Changes to a minibinder against PuuR

The target was the HTH-type transcriptional regulator PuuR from Pseudomonadota.

Target sequence: MPGQAIALKRKKAPVAHEKVSKAASKTSGPELSDVGSQHLDIGYRLKELRTAHRLSIRGLAEAAGLTHSTIAQIEANKVSPSISSMKRILNVLNVPLSEFFAEAETKSEEKIFFAAKELVELADGKKLSYRQVGSNLKGKAIMMLHERYAPGADTGETYSHEAEECGVVVTGKLMIVVGSREHCLKKGEAYYFDSRQPHRMYNPFDEECEVISAVSPPTF

Starting binder sequence: MIEALYRFVVRFLMELARQEGLSDPGEYEALMQEYGPGADDEELRNAMLDILQFLDNFDPDSPDSTAKAQHYLDRIARRFAARLR

Every structure and binding outcome here came from prediction, not measurement.

In the R11M+F12L+E27P candidate, predicted recognition of the target was intact. In binder helix 1, Arg11 had hydrogen-bonded to the backbone of target Pro81, whereas Met11 lay against target Pro30. Phe12 had covered target Ser82, Ile83, Met86 and Phe101, and the smaller Leu12 kept only Ile83 and Phe101. Position 27 in helix 2 made no lasting contact either way. The pose shifted and binder Leu55 reached target Leu97, perhaps offsetting the losses. The starting design remained the parent sequence.

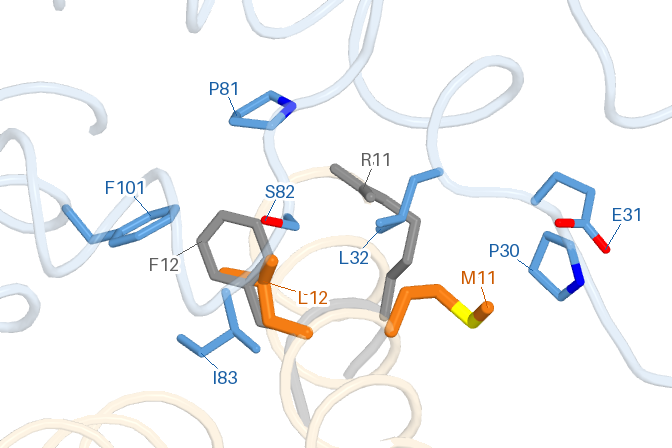
F12L and R11M near target Pro30, Pro81, Ile83 and Phe101, with old side chains in gray, new ones in orange and target residues in blue. Dashes in these pictures mark polar contacts in a single prediction; the description keeps to bonds found in a majority of the models.

The A4R+R85Q candidate was judged inconsequential for predicted binding. Position 4 in helix 1 held no steady contact before or after. At the binder's C-terminus, Arg85 had rested against target Lys126, and Gln85 gave up both that contact and its like-charge pairing. Binder Leu55 moved from target Ile83 to Leu97. Neither change was kept.

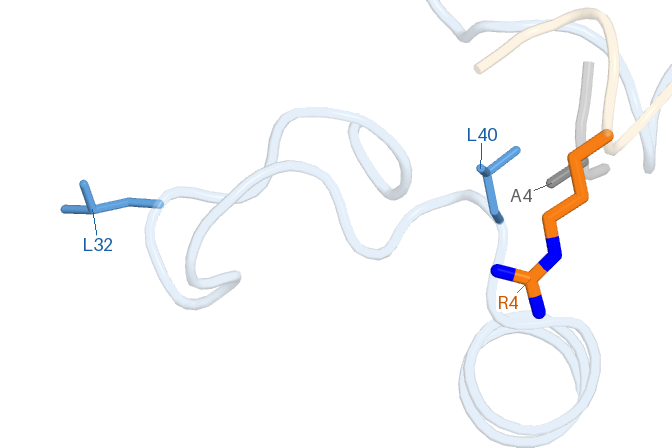
A4R with target Leu32 and Leu40.

Following F8L+F12W+L55D, the binder was predicted to bind far more weakly. Phe8 in helix 1 had touched target Leu32, Pro81 and Phe101, beside the patch under Phe12. Leu55 in helix 3 had leaned on target Ile83, its backbone hydrogen-bonded to target Lys87. No reliable pose emerged. Placing a charged aspartate against a hydrophobic surface was a plausible cause, but the changes were not separated, and all were dropped.

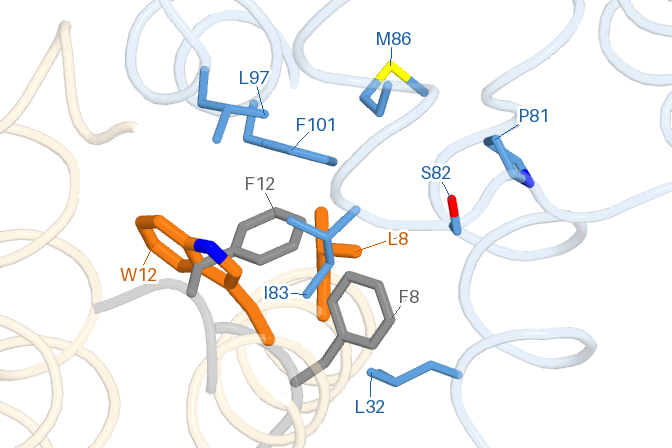
F12W and F8L among target Leu32, Pro81, Ile83, Met86 and Phe101.

In a word, the prediction for F12Y+E15Q was worse. In helix 1 of the parent sequence, Glu15 lay along target Ser82 and Ile83 and hydrogen-bonded to the Ile83 backbone. The candidate could not be placed with confidence. The tyrosine hydroxyl may have been costly to bury near target Met86 and Phe101, or neutral glutamine may have accepted the hydrogen bond less well than glutamate. The parent sequence stood.

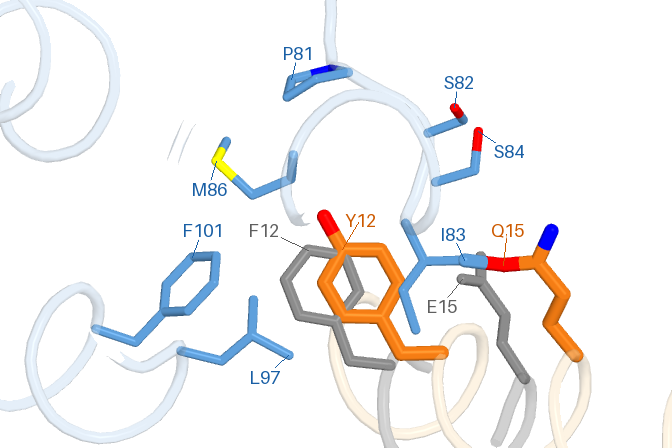
F12Y and E15Q near target Ser82, Ile83, Met86 and Phe101.

The F12W+N57S changes spared predicted affinity. Trp12 retained the phenylalanine's contacts, extended to target Leu97 and hydrogen-bonded to the backbone of target Pro81, as its indole NH allows. Position 57 in helix 3 stayed out of contact, while binder Leu5 picked up target Val35. The patch evidently had room for a larger ring, but the added contacts brought no clear gain, and the pair was not adopted.

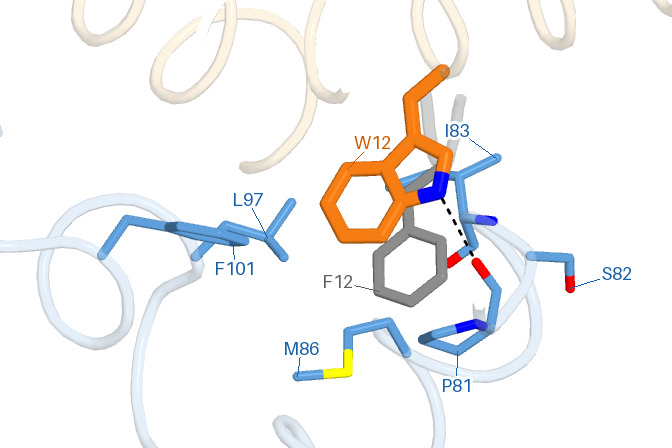
F12W with target Pro81, Ile83, Met86, Leu97 and Phe101.

The computed effect of D40L+Q70R+D74E on binding was strongly unfavorable. In binder helix 4, Asp74 had rested on target Leu8 and Gln70 had grazed it, while loop residue Asp40 had no stable partner. The candidate gave no trustworthy pose and was discarded. These modest contacts did not explain so large a loss.

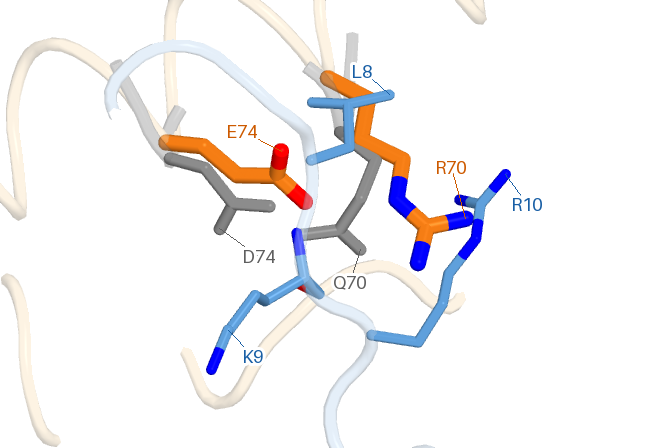
D74E and Q70R, overlaid on the parent's pose, beside target Leu8, Lys9 and Arg10.

In the Q19N+G21S candidate, modelled recognition was about the same. Gln19 in helix 1 had brushed target Lys19 and Ile83, the shorter Asn19 held neither, and loop position 21 had no regular contact in either form. The binder took a different pose, so a similar outcome did not imply the same interface. The parent sequence was retained.

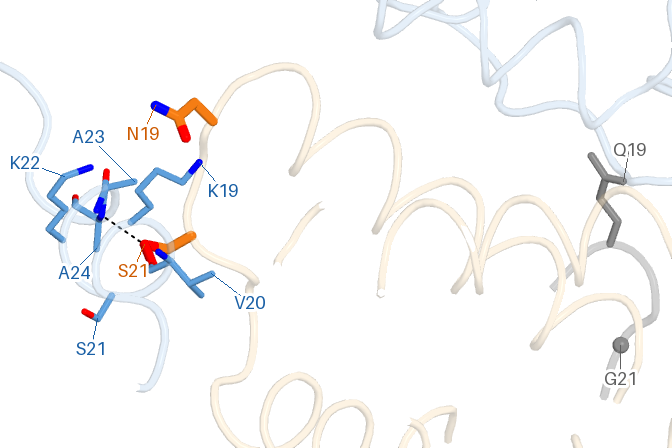
G21S and Q19N beside the target stretch from Lys19 to Ala24.

For D24N+R85Q, the computed verdict was inconsequential. Binder loop position 24 did not engage the target before or after. Gln85 again let go of target Lys126, and binder Leu55 slipped off target Ile83. Relieving the terminal like-charge pairing appeared to be worth little here, and neither change was carried forward.

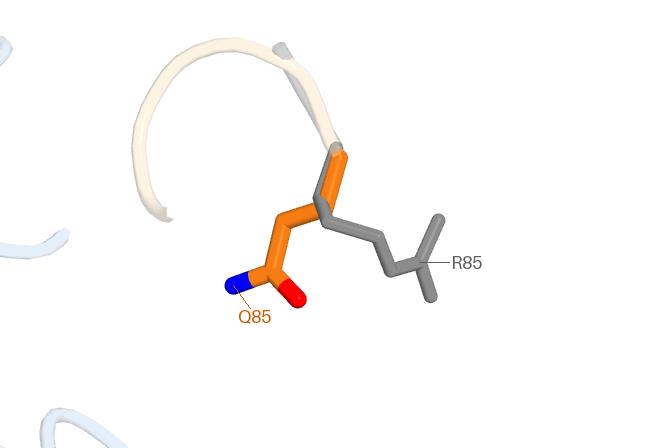
R85Q, with no target residue near enough to be drawn.

Following S23E+L55I+R85A, binding was expected to be much weaker. Loop residue Ser23 had only skimmed target Lys11, and Arg85 had sat by target Lys126, whereas Leu55 had engaged target Ile83 and Lys87. Isoleucine branches close to the backbone and may have fitted poorly among these particular neighbors, but without a dependable pose the cause stayed open. The candidate was set aside.

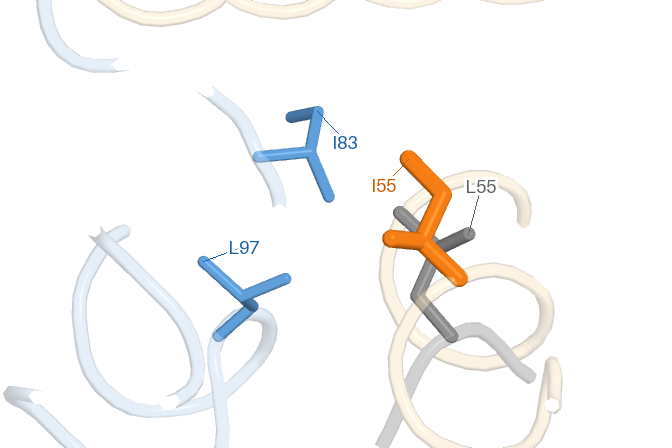
L55I with target Ile83 and Leu97.

Put briefly, R11W+Q19N was predicted to be far worse. Arg11 had bonded to the backbone of target Pro81 and Gln19 had made only glancing contacts; the new arrangement was uncertain. Both Met11 and Asn19 had appeared in neutral candidates, so the bulk of a rigid indole at position 11 seemed a likelier problem than loss of the arginine's hydrogen bond. The parent sequence was unchanged.

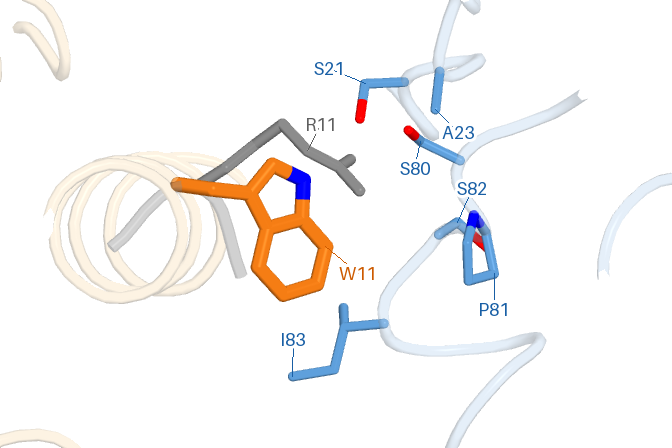
R11W, overlaid on the parent's pose, near target Ser80, Pro81, Ser82 and Ile83.

The L5I+F58Y changes severely compromised predicted affinity. Leu5 in helix 1 had nestled against target Leu40 and Phe101, and loop residue Phe58 had lightly touched target Lys87. No convincing pose was found. Different branching at position 5 might have upset the hydrophobic fit, though the new hydroxyl at position 58 could not be excluded. Both changes were rejected.

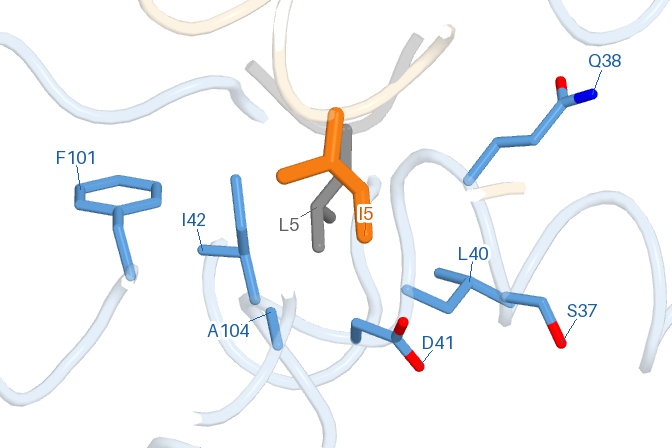
L5I among target Leu40, Asp41, Ile42 and Phe101.

The modelled effect of P25A+R78L+A82G was essentially null. Position 25 in helix 2 stayed clear of the target. In helix 4, Leu78 lost the arginine's faint contacts with target Ala5, Ile6, Ala7, Ala123 and Asp124, and Gly82 lost the alanine's contact with Asp124. Binder Arg75 also left target Phe220, and Leu55 left target Ile83. These helix 4 contacts therefore seemed dispensable. The candidate was not kept.

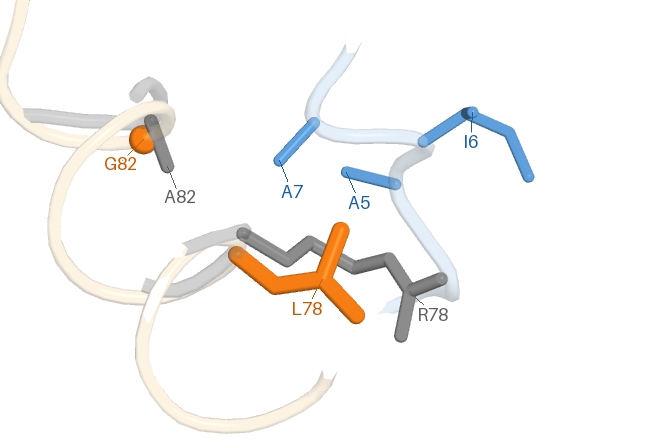
R78L and A82G with target Ala5, Ile6 and Ala7.

In the S23N+I76M candidate, predicted recognition was preserved. Asn23 gave up the serine's fleeting contact with target Lys11, and position 76 in helix 4 had no consistent target partner as either residue. Binder Leu55 again lost target Ile83 as the pose moved. The starting design was still the parent sequence.

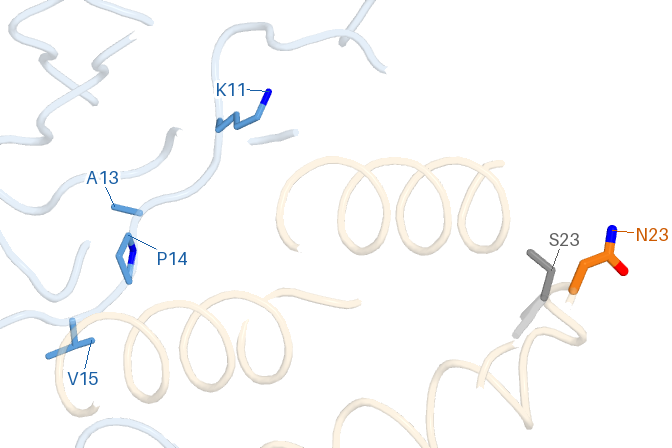
S23N near target Lys11, Ala13, Pro14 and Val15.

The L49Q+R85Q candidate was judged beneficial for predicted binding. Leu49 in helix 3 had scarcely reached target Ser98, whereas the Gln49 amide hydrogen-bonded to its backbone, a polar group that a leucine side chain cannot satisfy. Gln85 only grazed target Lys126, without the like-charge pairing, and binder Leu55 lost target Ile83. R85Q had appeared in neutral candidates, which suggested that the new hydrogen bond mattered, although L49Q was not tried alone. This candidate became the parent sequence.

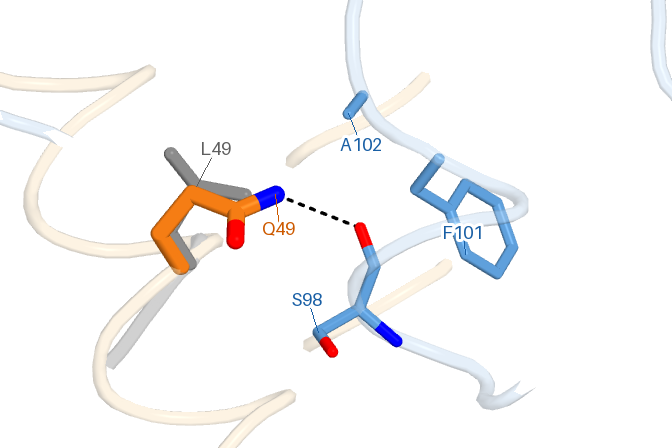
L49Q with target Ser98, Phe101 and Ala102.

Following A4R+L55I, the binder was predicted to bind far more weakly than the new parent sequence. Ala4 had no lasting contact, while Leu55 lay on target Leu97 and kept its backbone hydrogen bond to target Lys87. The candidate had no reliable pose. Since A4R had been tolerated earlier, suspicion fell on how isoleucine fitted this version of the interface. The pair was dropped.

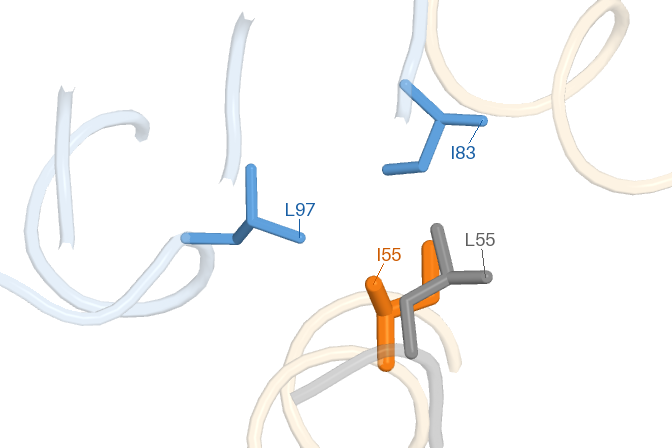
L55I, overlaid on the parent's pose, near target Ile83 and Leu97.

In a word, the prediction for A4R+F8L was better. Arg4, like the alanine, made no steady contact. Phe8 had been touching target Pro81 and Phe101, and Leu8 kept Phe101 while exchanging Pro81 for Ile42. In the shifted pose, binder Phe12 reached target Pro81 and binder Met48 reached target Phe101. The smaller side chain may have let its neighbors settle onto the hydrophobic patch, though an indirect contribution from Arg4 was possible. Both changes joined the parent sequence.

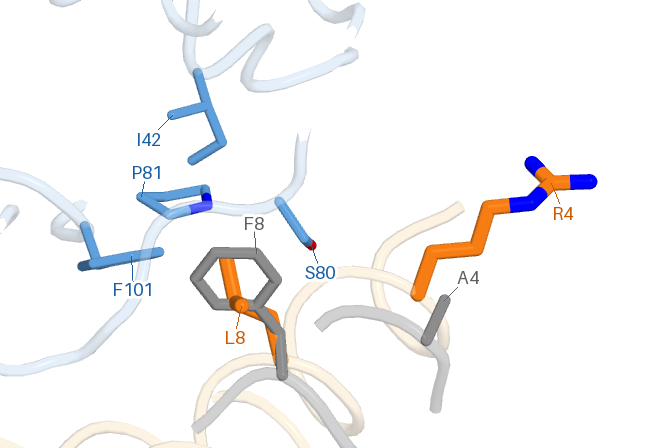
F8L and A4R with target Ile42, Ser80, Pro81 and Phe101.

The F12W+L55I+R83L changes boosted predicted affinity. Trp12 replaced the phenylalanine's packing against target Pro81 with a hydrogen bond to its backbone, kept Ser82, Ile83, Met86 and Phe101, and added Leu97. Ile55 preserved the leucine's contacts with target Leu97 and Lys87 and also reached Ile83. Binder position 83 in helix 4 remained out of contact. Elsewhere, binder Ile2 gained target Leu40, binder Leu8 and Val9 lost target Phe101, and binder Glu15 lost target Ser82. Earlier candidates with Ile55 had fared badly and those with Trp12 had not gained, so the benefit probably depended on the combination, perhaps because both side chains met the same Ile83 and Leu97 surface. All three changes were kept.

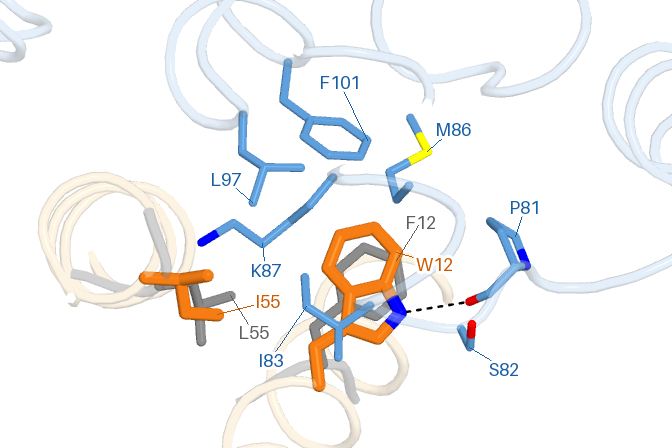
F12W and L55I among target Pro81, Ile83, Met86, Lys87, Leu97 and Phe101.

That candidate was the best overall. It carried A4R+F8L+F12W+L49Q+L55I+R83L+R85Q, had a confidently modelled interface and was predicted to bind far better than the starting design.

Final binder sequence: MIERLYRLVVRWLMELARQEGLSDPGEYEALMQEYGPGADDEELRNAMQDILQFIDNFDPDSPDSTAKAQHYLDRIARRFAALLQ

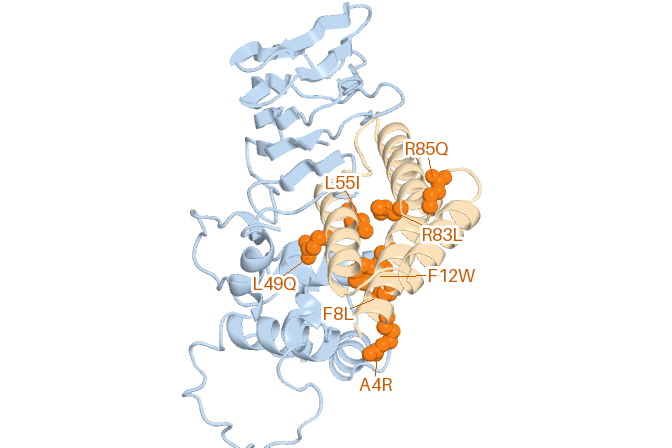
The whole final complex, with the target in pale blue, the binder in pale orange and side chains that differ from the start as orange spheres.

The predictions favored a binder whose helices 1 and 3 covered the hydrophobic surface formed by target Leu40, Ile42, Ile83, Met86, Leu97 and Phe101. On the binder, that meant leucines at positions 5 and 52, an aliphatic side chain at 55 and a large hydrophobic one at 12, where tryptophan could also bond to the target Pro81 backbone. Leu8 was favored together with Arg4, and Ile55 only in the company of Trp12 and Leu83 in that later background.

Around this core, the favored design placed polar side chains against the target backbone: binder Glu15 at Ile83, Gln49 at Ser98, and Asp56 at Leu97 and Ser98. Binder Arg45 added a salt bridge to target Glu103 and a hydrogen bond to His39. Arg45, Leu52 and Asp56 were never varied, so their importance rested on contacts alone. In helix 4, His71, Arg75 and Arg79 also met the target, while positions 78 and 82 and the terminal residue seemed to matter little. The predictions disfavored candidates with aspartate at 55, tryptophan at 11, isoleucine at 5, tyrosine at 12 with glutamine at 15, or D40L+Q70R+D74E, although each of these warnings came from changes made in combination.